# Fitting an antibody to a TusA family sulfurtransferase

This site on a TusA family sulfurtransferase from a Deltaproteobacteria bacterium poses a problem of mixed chemistry. An arginine-rich helix lies beside largely nonpolar strands and a loop rich in proline and serine. An antibody Fv must accommodate charge, hydrophobic surface and exposed backbone at once. All effects on binding described here come from structure prediction, so neither the structures nor the outcomes have been measured.

Target sequence: MSNSSPSSLPPTSWSPGDESLDLTGETCPFTFVRTRIALEALPIGGVLRVIVDHEPAVRNIPRSAREWGQEVLAVTVLAEQRWAIDLVRLVR

Starting Fv: VH: EVQLQQSGTVLARPGTSVKMSCKASGYTFTYYLMHWVKQRPGQGLEWIGSIFPGNGDTNYKQKFKGKAKLTAVTSASTAYMEVNSLTNEDSAVYYCTRQFELAEGGYWGQGTLVTVSA VL: DIQMTQTTSSLSASLGDRVTIGCRASQDISIFLNWYQQKPDGAVRLLIYYVDDLMSGVPSRFSGSGSGTHFSLTISNLEQEDIGTYFCHQSSSLPTTFGSGTKLEIK

The two are predicted to dock like this:
Amino acid sequence: MSNSSPSSLPPTSWSPGDESLDLTGETCPFTFVRTRIALEALPIGGVLRVIVDHEPAVRNIPRSAREWGQEVLAVTVLAEQRWAIDLVRLVR
Amino acid sequence: EVQLQQSGTVLARPGTSVKMSCKASGYTFTYYLMHWVKQRPGQGLEWIGSIFPGNGDTNYKQKFKGKAKLTAVTSASTAYMEVNSLTNEDSAVYYCTRQFELAEGGYWGQGTLVTVSA
Amino acid sequence: DIQMTQTTSSLSASLGDRVTIGCRASQDISIFLNWYQQKPDGAVRLLIYYVDDLMSGVPSRFSGSGSGTHFSLTISNLEQEDIGTYFCHQSSSLPTTFGSGTKLEIK
Repeated sequence: MSNSSPSSLPPTSWSPGDESLDLTGETCPFTFVRTRIALEALPIGGVLRVIVDHEPAVRNIPRSAREWGQEVLAVTVLAEQRWAIDLVRLVR
Repeated sequence: EVQLQQSGTVLARPGTSVKMSCKASGYTFTYYLMHWVKQRPGQGLEWIGSIFPGNGDTNYKQKFKGKAKLTAVTSASTAYMEVNSLTNEDSAVYYCTRQFELAEGGYWGQGTLVTVSA
Repeated sequence: DIQMTQTTSSLSASLGDRVTIGCRASQDISIFLNWYQQKPDGAVRLLIYYVDDLMSGVPSRFSGSGSGTHFSLTISNLEQEDIGTYFCHQSSSLPTTFGSGTKLEIK
């Protein structure tokens, strides 16, 4: 029997690598509230990967992060209805 | 400001390889995905693949696997693409682009023209 | 792969006109649609992302609309600098794909 699952995800391991926050199952505005808390826990220059399956968050988290003064590195499709949003903490 | 400076025009013969460069400035090179896009004369734009310079990870459109090779030299803030086994179908302008949000083409280099002829 | 279709390959319009360029996706791409401008010298820039968000430095006479499978780019009050080719582009799934382009000329 096989211990591996077939993957439908793009073959990407893109990650700046500091922290990952899985927000699958969450909806706005809680997706950004939890993102803010996690990013504030990092030092300046720290990188957070946020994983979402709530489509409005794909647009809303980057917008809110930039309005807050943080940097958005990328938004990447991981799978159907699953995205990664990579953020850098630039300000307190 | 973000700037992507690409290497100059290449005239190549069929069966050879070409390696082109994309020098980045105005941002932290290792933090952002870099993409490559092909444009043949009279045809649209075609995504080739991406590289994350921070760790060297790559992702290729299927038709370009084994055909294109993406690399990056972080100390020089420079991404490279090598295209092997050149044919007339490889004659194109090749762009490097930096990701912005979900958009693979956030910022564009000026393009490198490759002409393959016997 | 998701096919992006721009049925109009070229347009000719006058200064000051309102011009609309259409784009259709072969399957639902939600709001993950971008627009690019390629100038006659080959320079390319991102104009619009997420259907209707303007990139910094893009004049407000550019606007986008649509969702799902049908999208459009509108240029109001056409200016000389707007000549070039406009491409739609989907970022919904890999491989990411572009429309064939619509060339805009000023008569």

Antibody residues are marked HC (heavy chain) or LC (light chain) and numbered sequentially along each chain. Target residues carry no prefix. Each trial is compared with the working design, the best found up to that point.

## 1. LC D53Y

The substitution LC D53Y is expected to reduce affinity sharply. The aspartate, in CDR-L2, forms salt bridges with R59 and R63 on the target helix, whereas the tyrosine variant has no reliable placement. Losing the negative charge beside these arginines is a likely cause.

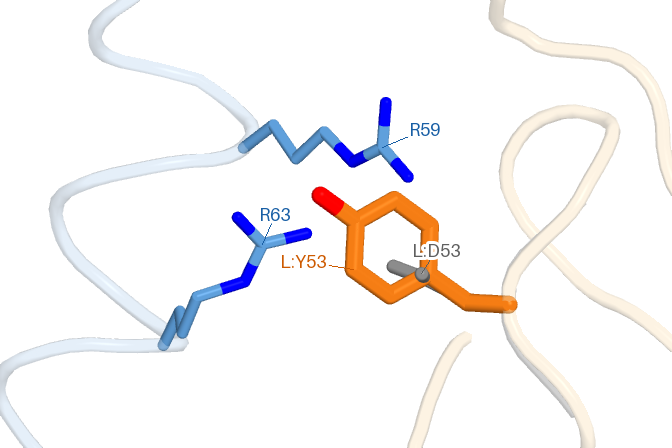
LC D53Y beside target R59 and R63, with the old side chain in gray, the new one in orange and target residues in blue. These views use one predicted model apiece and draw its polar contacts as dashes; a bond that most other predictions lack is treated as absent in the text.

## 2. LC F32Y

With LC F32Y, the modelled interaction gets much weaker. The CDR-L1 phenylalanine rests against E55, V58 and W83. Tyrosine adds only a hydroxyl, which suggests little tolerance for extra size or polarity, although its own contacts are uncertain.

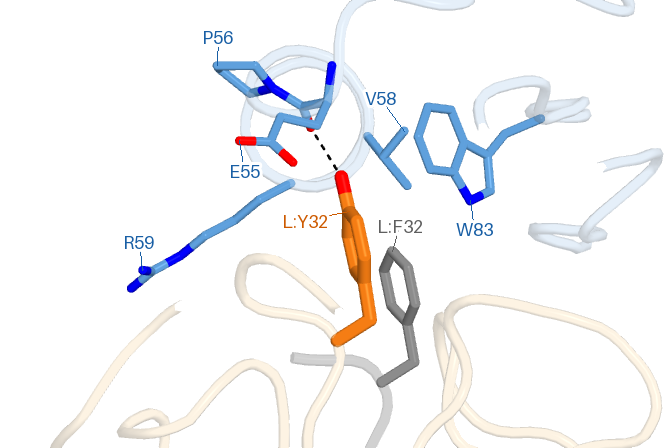
LC F32Y among target E55, P56, V58, R59 and W83.

## 3. LC F32D and LC D53N

Combining LC F32D with LC D53N gives an Fv predicted to bind far worse. The first replaces a hydrophobic ring with a carboxylate near the acidic E55, and the second neutralizes the partner of R59 and R63. Either could explain why no dependable binding mode emerges.

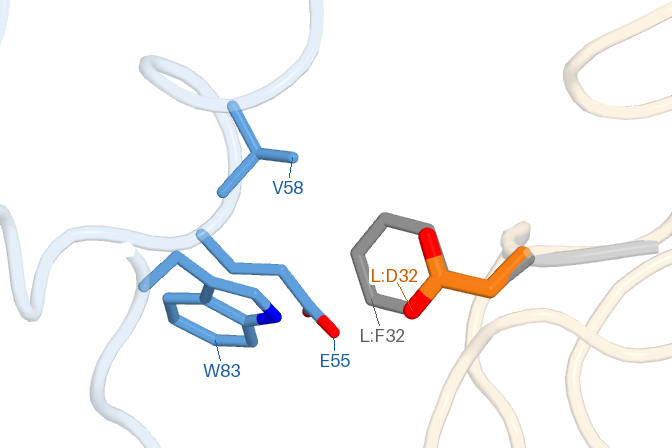
LC F32D with target E55, V58 and W83.

## 4. HC E101G and LC L94W

Together, HC E101G and LC L94W are expected to reduce affinity greatly. The CDR-H3 glutamate lies against P62 and V72, pairs with R66, and makes a backbone hydrogen bond to the backbone of V75. LC L94, in CDR-L3, has no consistent partner. Glycine removes the side chain and may loosen the loop, but the variant's position is unresolved and this trial cannot separate the substitutions.

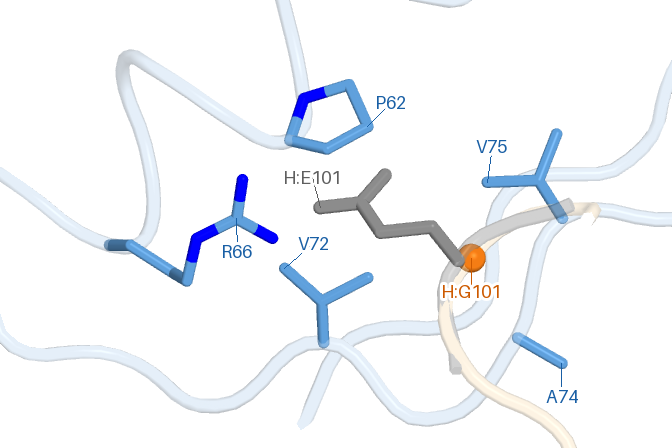
HC E101G near target P62, R66, V72 and V75.

## 5. LC F32V and LC Y50D

The Fv carrying LC F32V and LC Y50D is predicted to bind worse. Valine offers less surface to V58 and W83 than phenylalanine does. LC Y50 hydrogen-bonds to the V58 backbone and leans on R59, a reach that aspartate probably cannot match. The new contacts are uncertain, and the starting Fv remains the working design.

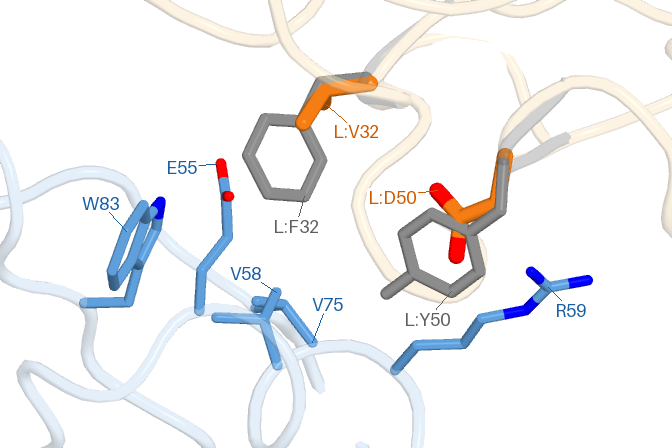
LC F32V and LC Y50D with target E55, V58, R59, V75 and W83.

## 6. HC Y31H and HC E101W

With HC Y31H and HC E101W, the modelled interaction gets much stronger. Tryptophan gives up the salt bridge to R66 but still contacts P62, R66 and V72, adds R63, and preserves the backbone bond to V75. The CDR-H1 histidine keeps the tyrosine's contact with L73 but loses V88. Elsewhere, LC Y50 gains packing against V58 and a backbone hydrogen bond with R59, while HC L102 eases away from V75.

A broad indole ring suits proline and the long arginine side chains, so it plausibly drives the gain, though neither substitution is tested alone. Both enter the working design.

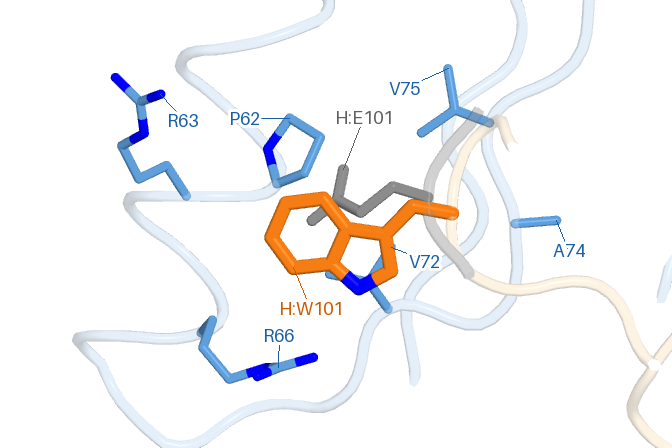
HC E101W with target P62, R63, R66, V72 and V75.

## 7. HC Y32M

HC Y32M is expected to reduce affinity severely. This CDR-H1 tyrosine hydrogen-bonds to E71 while lying against L73. Methionine has neither the hydroxyl nor the rigid ring, which may be why the variant cannot be placed with confidence.

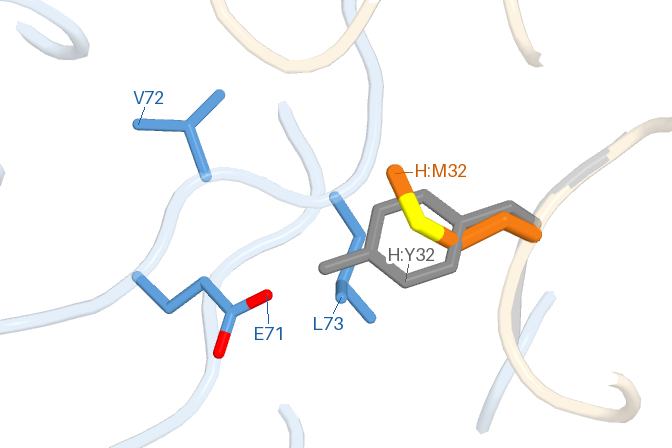
HC Y32M beside target E71, V72 and L73.

## 8. HC L33F and LC Y50W

After HC L33F and LC Y50W, the design is predicted to bind far worse. HC L33 contacts W14 in the target loop, and LC Y50 fits against V58 and R59. Both replacements are larger, and tryptophan lacks the hydroxyl suited to bonding with the V58 backbone. Crowding or a lost bond could be responsible, but there is no trustworthy geometry to distinguish them.

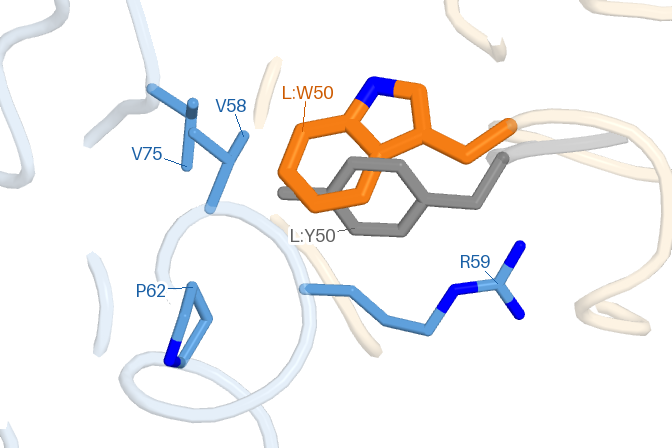
LC Y50W near target V58, R59, P62 and V75.

## 9. HC D57G and LC L94F

Pairing HC D57G with LC L94F makes the modelled interaction much weaker. HC D57, in CDR-H2, only grazes S13 and W14, and LC L94 makes no lasting contact. These sparse contacts explain neither the size of the loss nor the variant's uncertain placement.

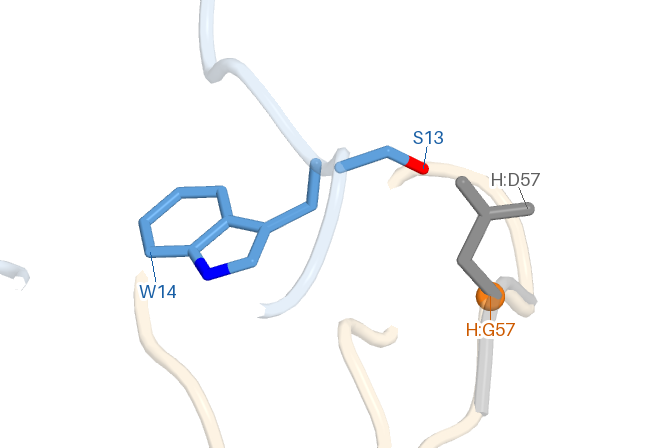
HC D57G beside target S13 and W14.

## 10. LC D53Y and LC L94F

LC D53Y, now accompanied by LC L94F, is again expected to reduce affinity sharply. The charge that pairs with R59 and R63 is gone, and no convincing complex appears. Given trial 1, that loss may suffice, leaving the phenylalanine's effect unknown.

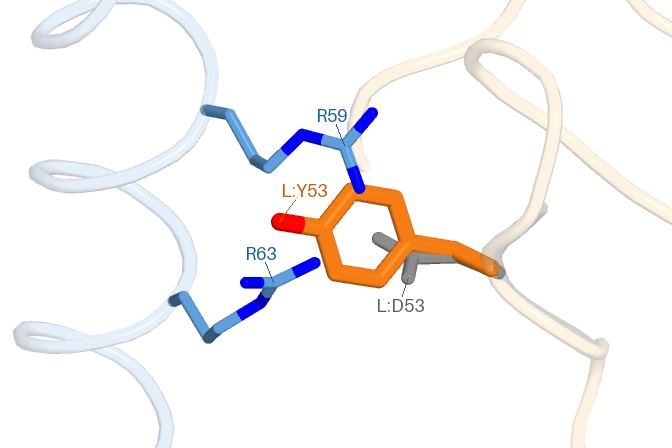
LC D53Y with target R59 and R63.

## 11. HC W101G and LC L94W

A design with HC W101G and LC L94W is predicted to bind much worse. Glycine removes the ring that covers P62, R63, R66 and V72, while the other substitution enlarges a residue with no regular partner. The new arrangement is uncertain, but the emptied CDR-H3 position seems the likelier cause.

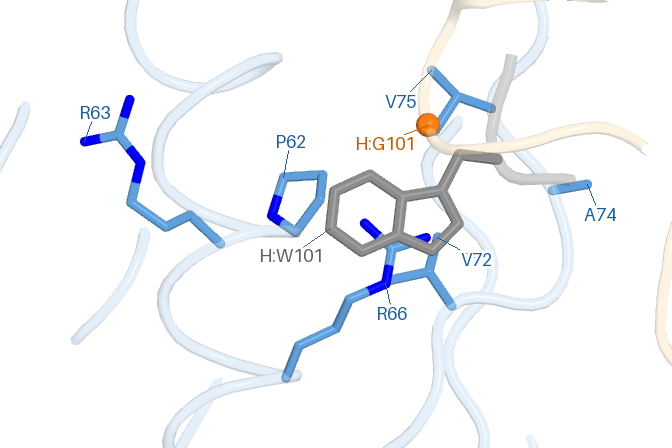
HC W101G among target P62, R63, R66, V72 and V75.

## 12. LC L94W

On its own, LC L94W is expected to enhance affinity. Where leucine has no steady partner, tryptophan reaches P10 and P11 in the target loop, probably benefiting from the favorable packing of proline against an aromatic face. The substitution joins the working design. It also points to glycine at HC 101 as the liability in trial 11, and probably in trial 4.

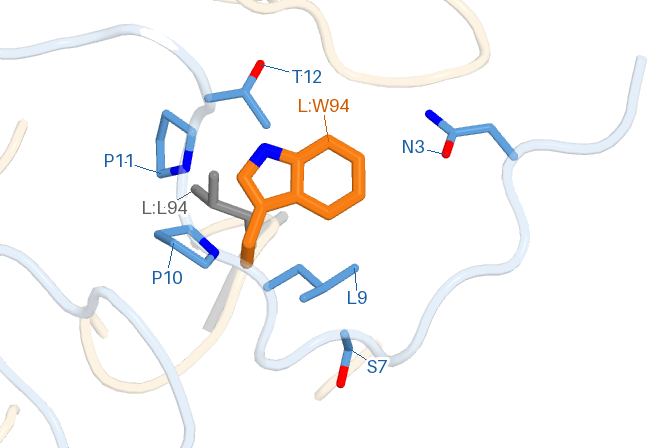
LC L94W near target L9, P10, P11 and T12.

## 13. HC H31I and HC L102I

With HC H31I and HC L102I, the modelled interaction gets weaker. HC I31 contacts L73 as histidine does, and HC I102 settles against V75, which leucine merely brushes. The contacts do not account for the decline, a reminder that added packing need not improve a prediction.

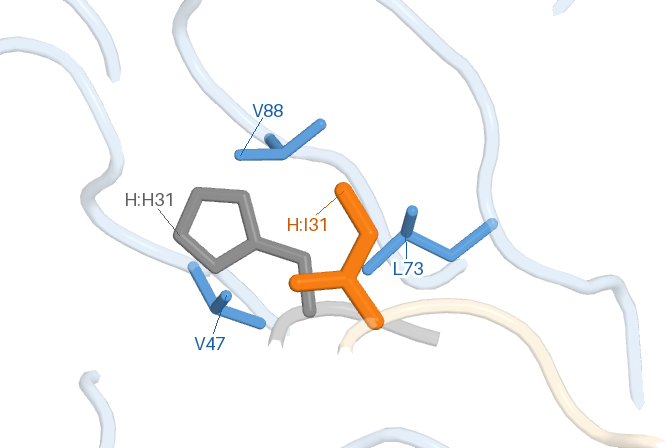
HC H31I with target V47, L73 and V88.

## 14. LC I31V and LC P95D

LC I31V with LC P95D is predicted to bind far worse. Valine shortens a side chain that rests on R59. LC P95 has no persistent target contact, but proline may hold CDR-L3 in shape. The variant's binding mode is unresolved, so either change could be responsible.

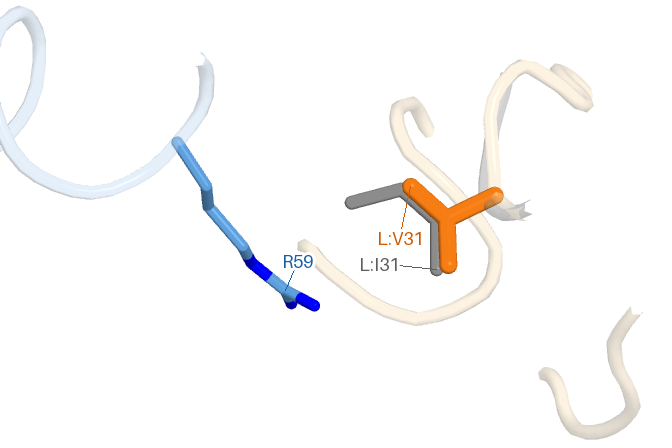
LC I31V beside target R59.

## 15. HC F52H

HC F52H leaves predicted affinity about the same. The CDR-H2 phenylalanine lies along W14, S15 and P16. Histidine instead contacts S13 and hydrogen-bonds to its backbone and to S15, while HC N55 also gains a bond to S15. Polar contacts appear to offset the lost packing, and the working design keeps phenylalanine.

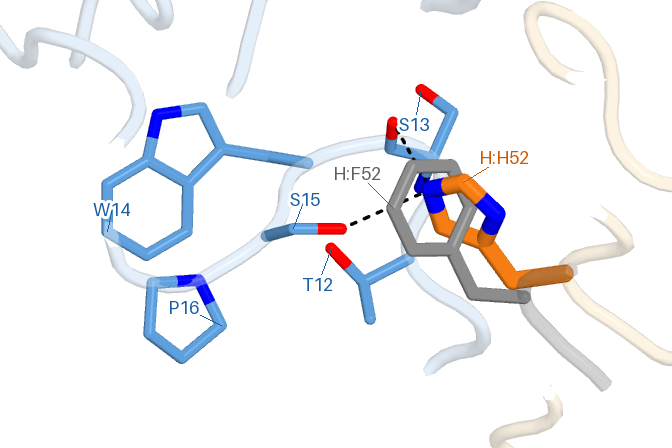
HC F52H along target S13, W14, S15 and P16.

## 16. HC Y32L

HC Y32L makes the modelled interaction far weaker. Leucine contacts L73 and A74 but loses the hydrogen bond to E71, and the Fv shifts. HC W101 loses R63 and its backbone bond to V75, and LC Y50 no longer packs against V58. Together with trial 7, this suggests that the tyrosine helps align the wider interface.

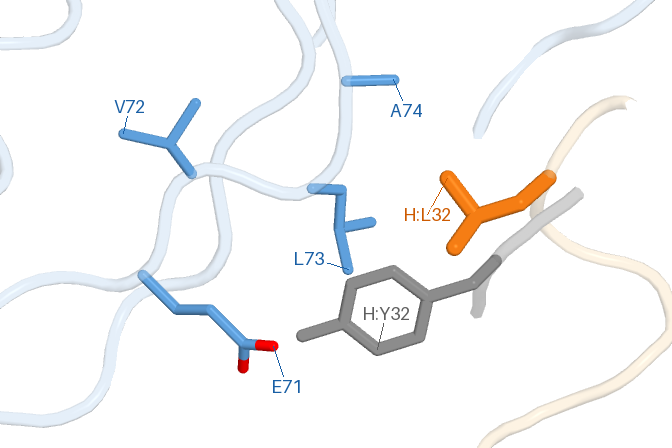
HC Y32L with target E71, V72, L73 and A74.

## The resulting design

The best design is that of trial 12, carrying HC Y31H, HC E101W and LC L94W. It is predicted to bind far better than the starting Fv, although its interface is modelled with only moderate confidence.

Final Fv: VH: EVQLQQSGTVLARPGTSVKMSCKASGYTFTHYLMHWVKQRPGQGLEWIGSIFPGNGDTNYKQKFKGKAKLTAVTSASTAYMEVNSLTNEDSAVYYCTRQFWLAEGGYWGQGTLVTVSA VL: DIQMTQTTSSLSASLGDRVTIGCRASQDISIFLNWYQQKPDGAVRLLIYYVDDLMSGVPSRFSGSGSGTHFSLTISNLEQEDIGTYFCHQSSSWPTTFGSGTKLEIK

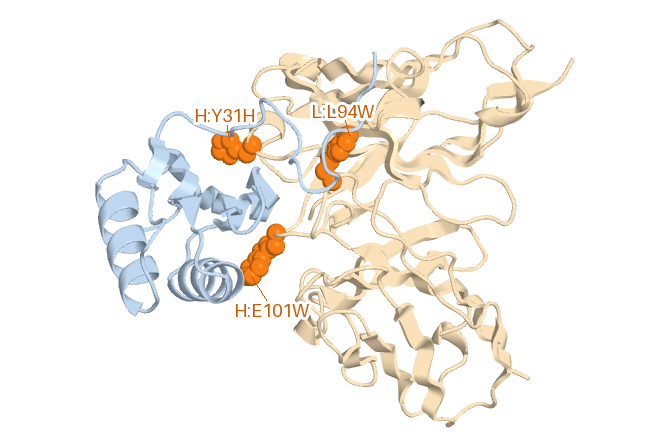
The whole final complex, with the target in pale blue, the binder in pale orange and side chains that differ from the start as orange spheres.

## What this target wants from a binder

Along the helix, the predictions favor acidic and aromatic partners. LC D52 pairs with R59, and LC D53 with R59 and R63. Phenylalanine at LC 32 meets V58 and W83, tyrosine at LC 50 bonds to the V58 backbone, and tryptophan at HC 101 spans helix and strand.

On the strands, they favor tyrosine at HC 32, bonded to E71, with HC H31 alongside on L73. At the loop, they favor tryptophan at LC 94 against P10 and P11, while HC 52 accepts either phenylalanine or histidine.

The predictions argue against tyrosine at LC 32 or LC 53, methionine or leucine at HC 32, and glycine at HC 101. Replacing LC Y50 also looks risky, though that evidence comes only from paired substitutions.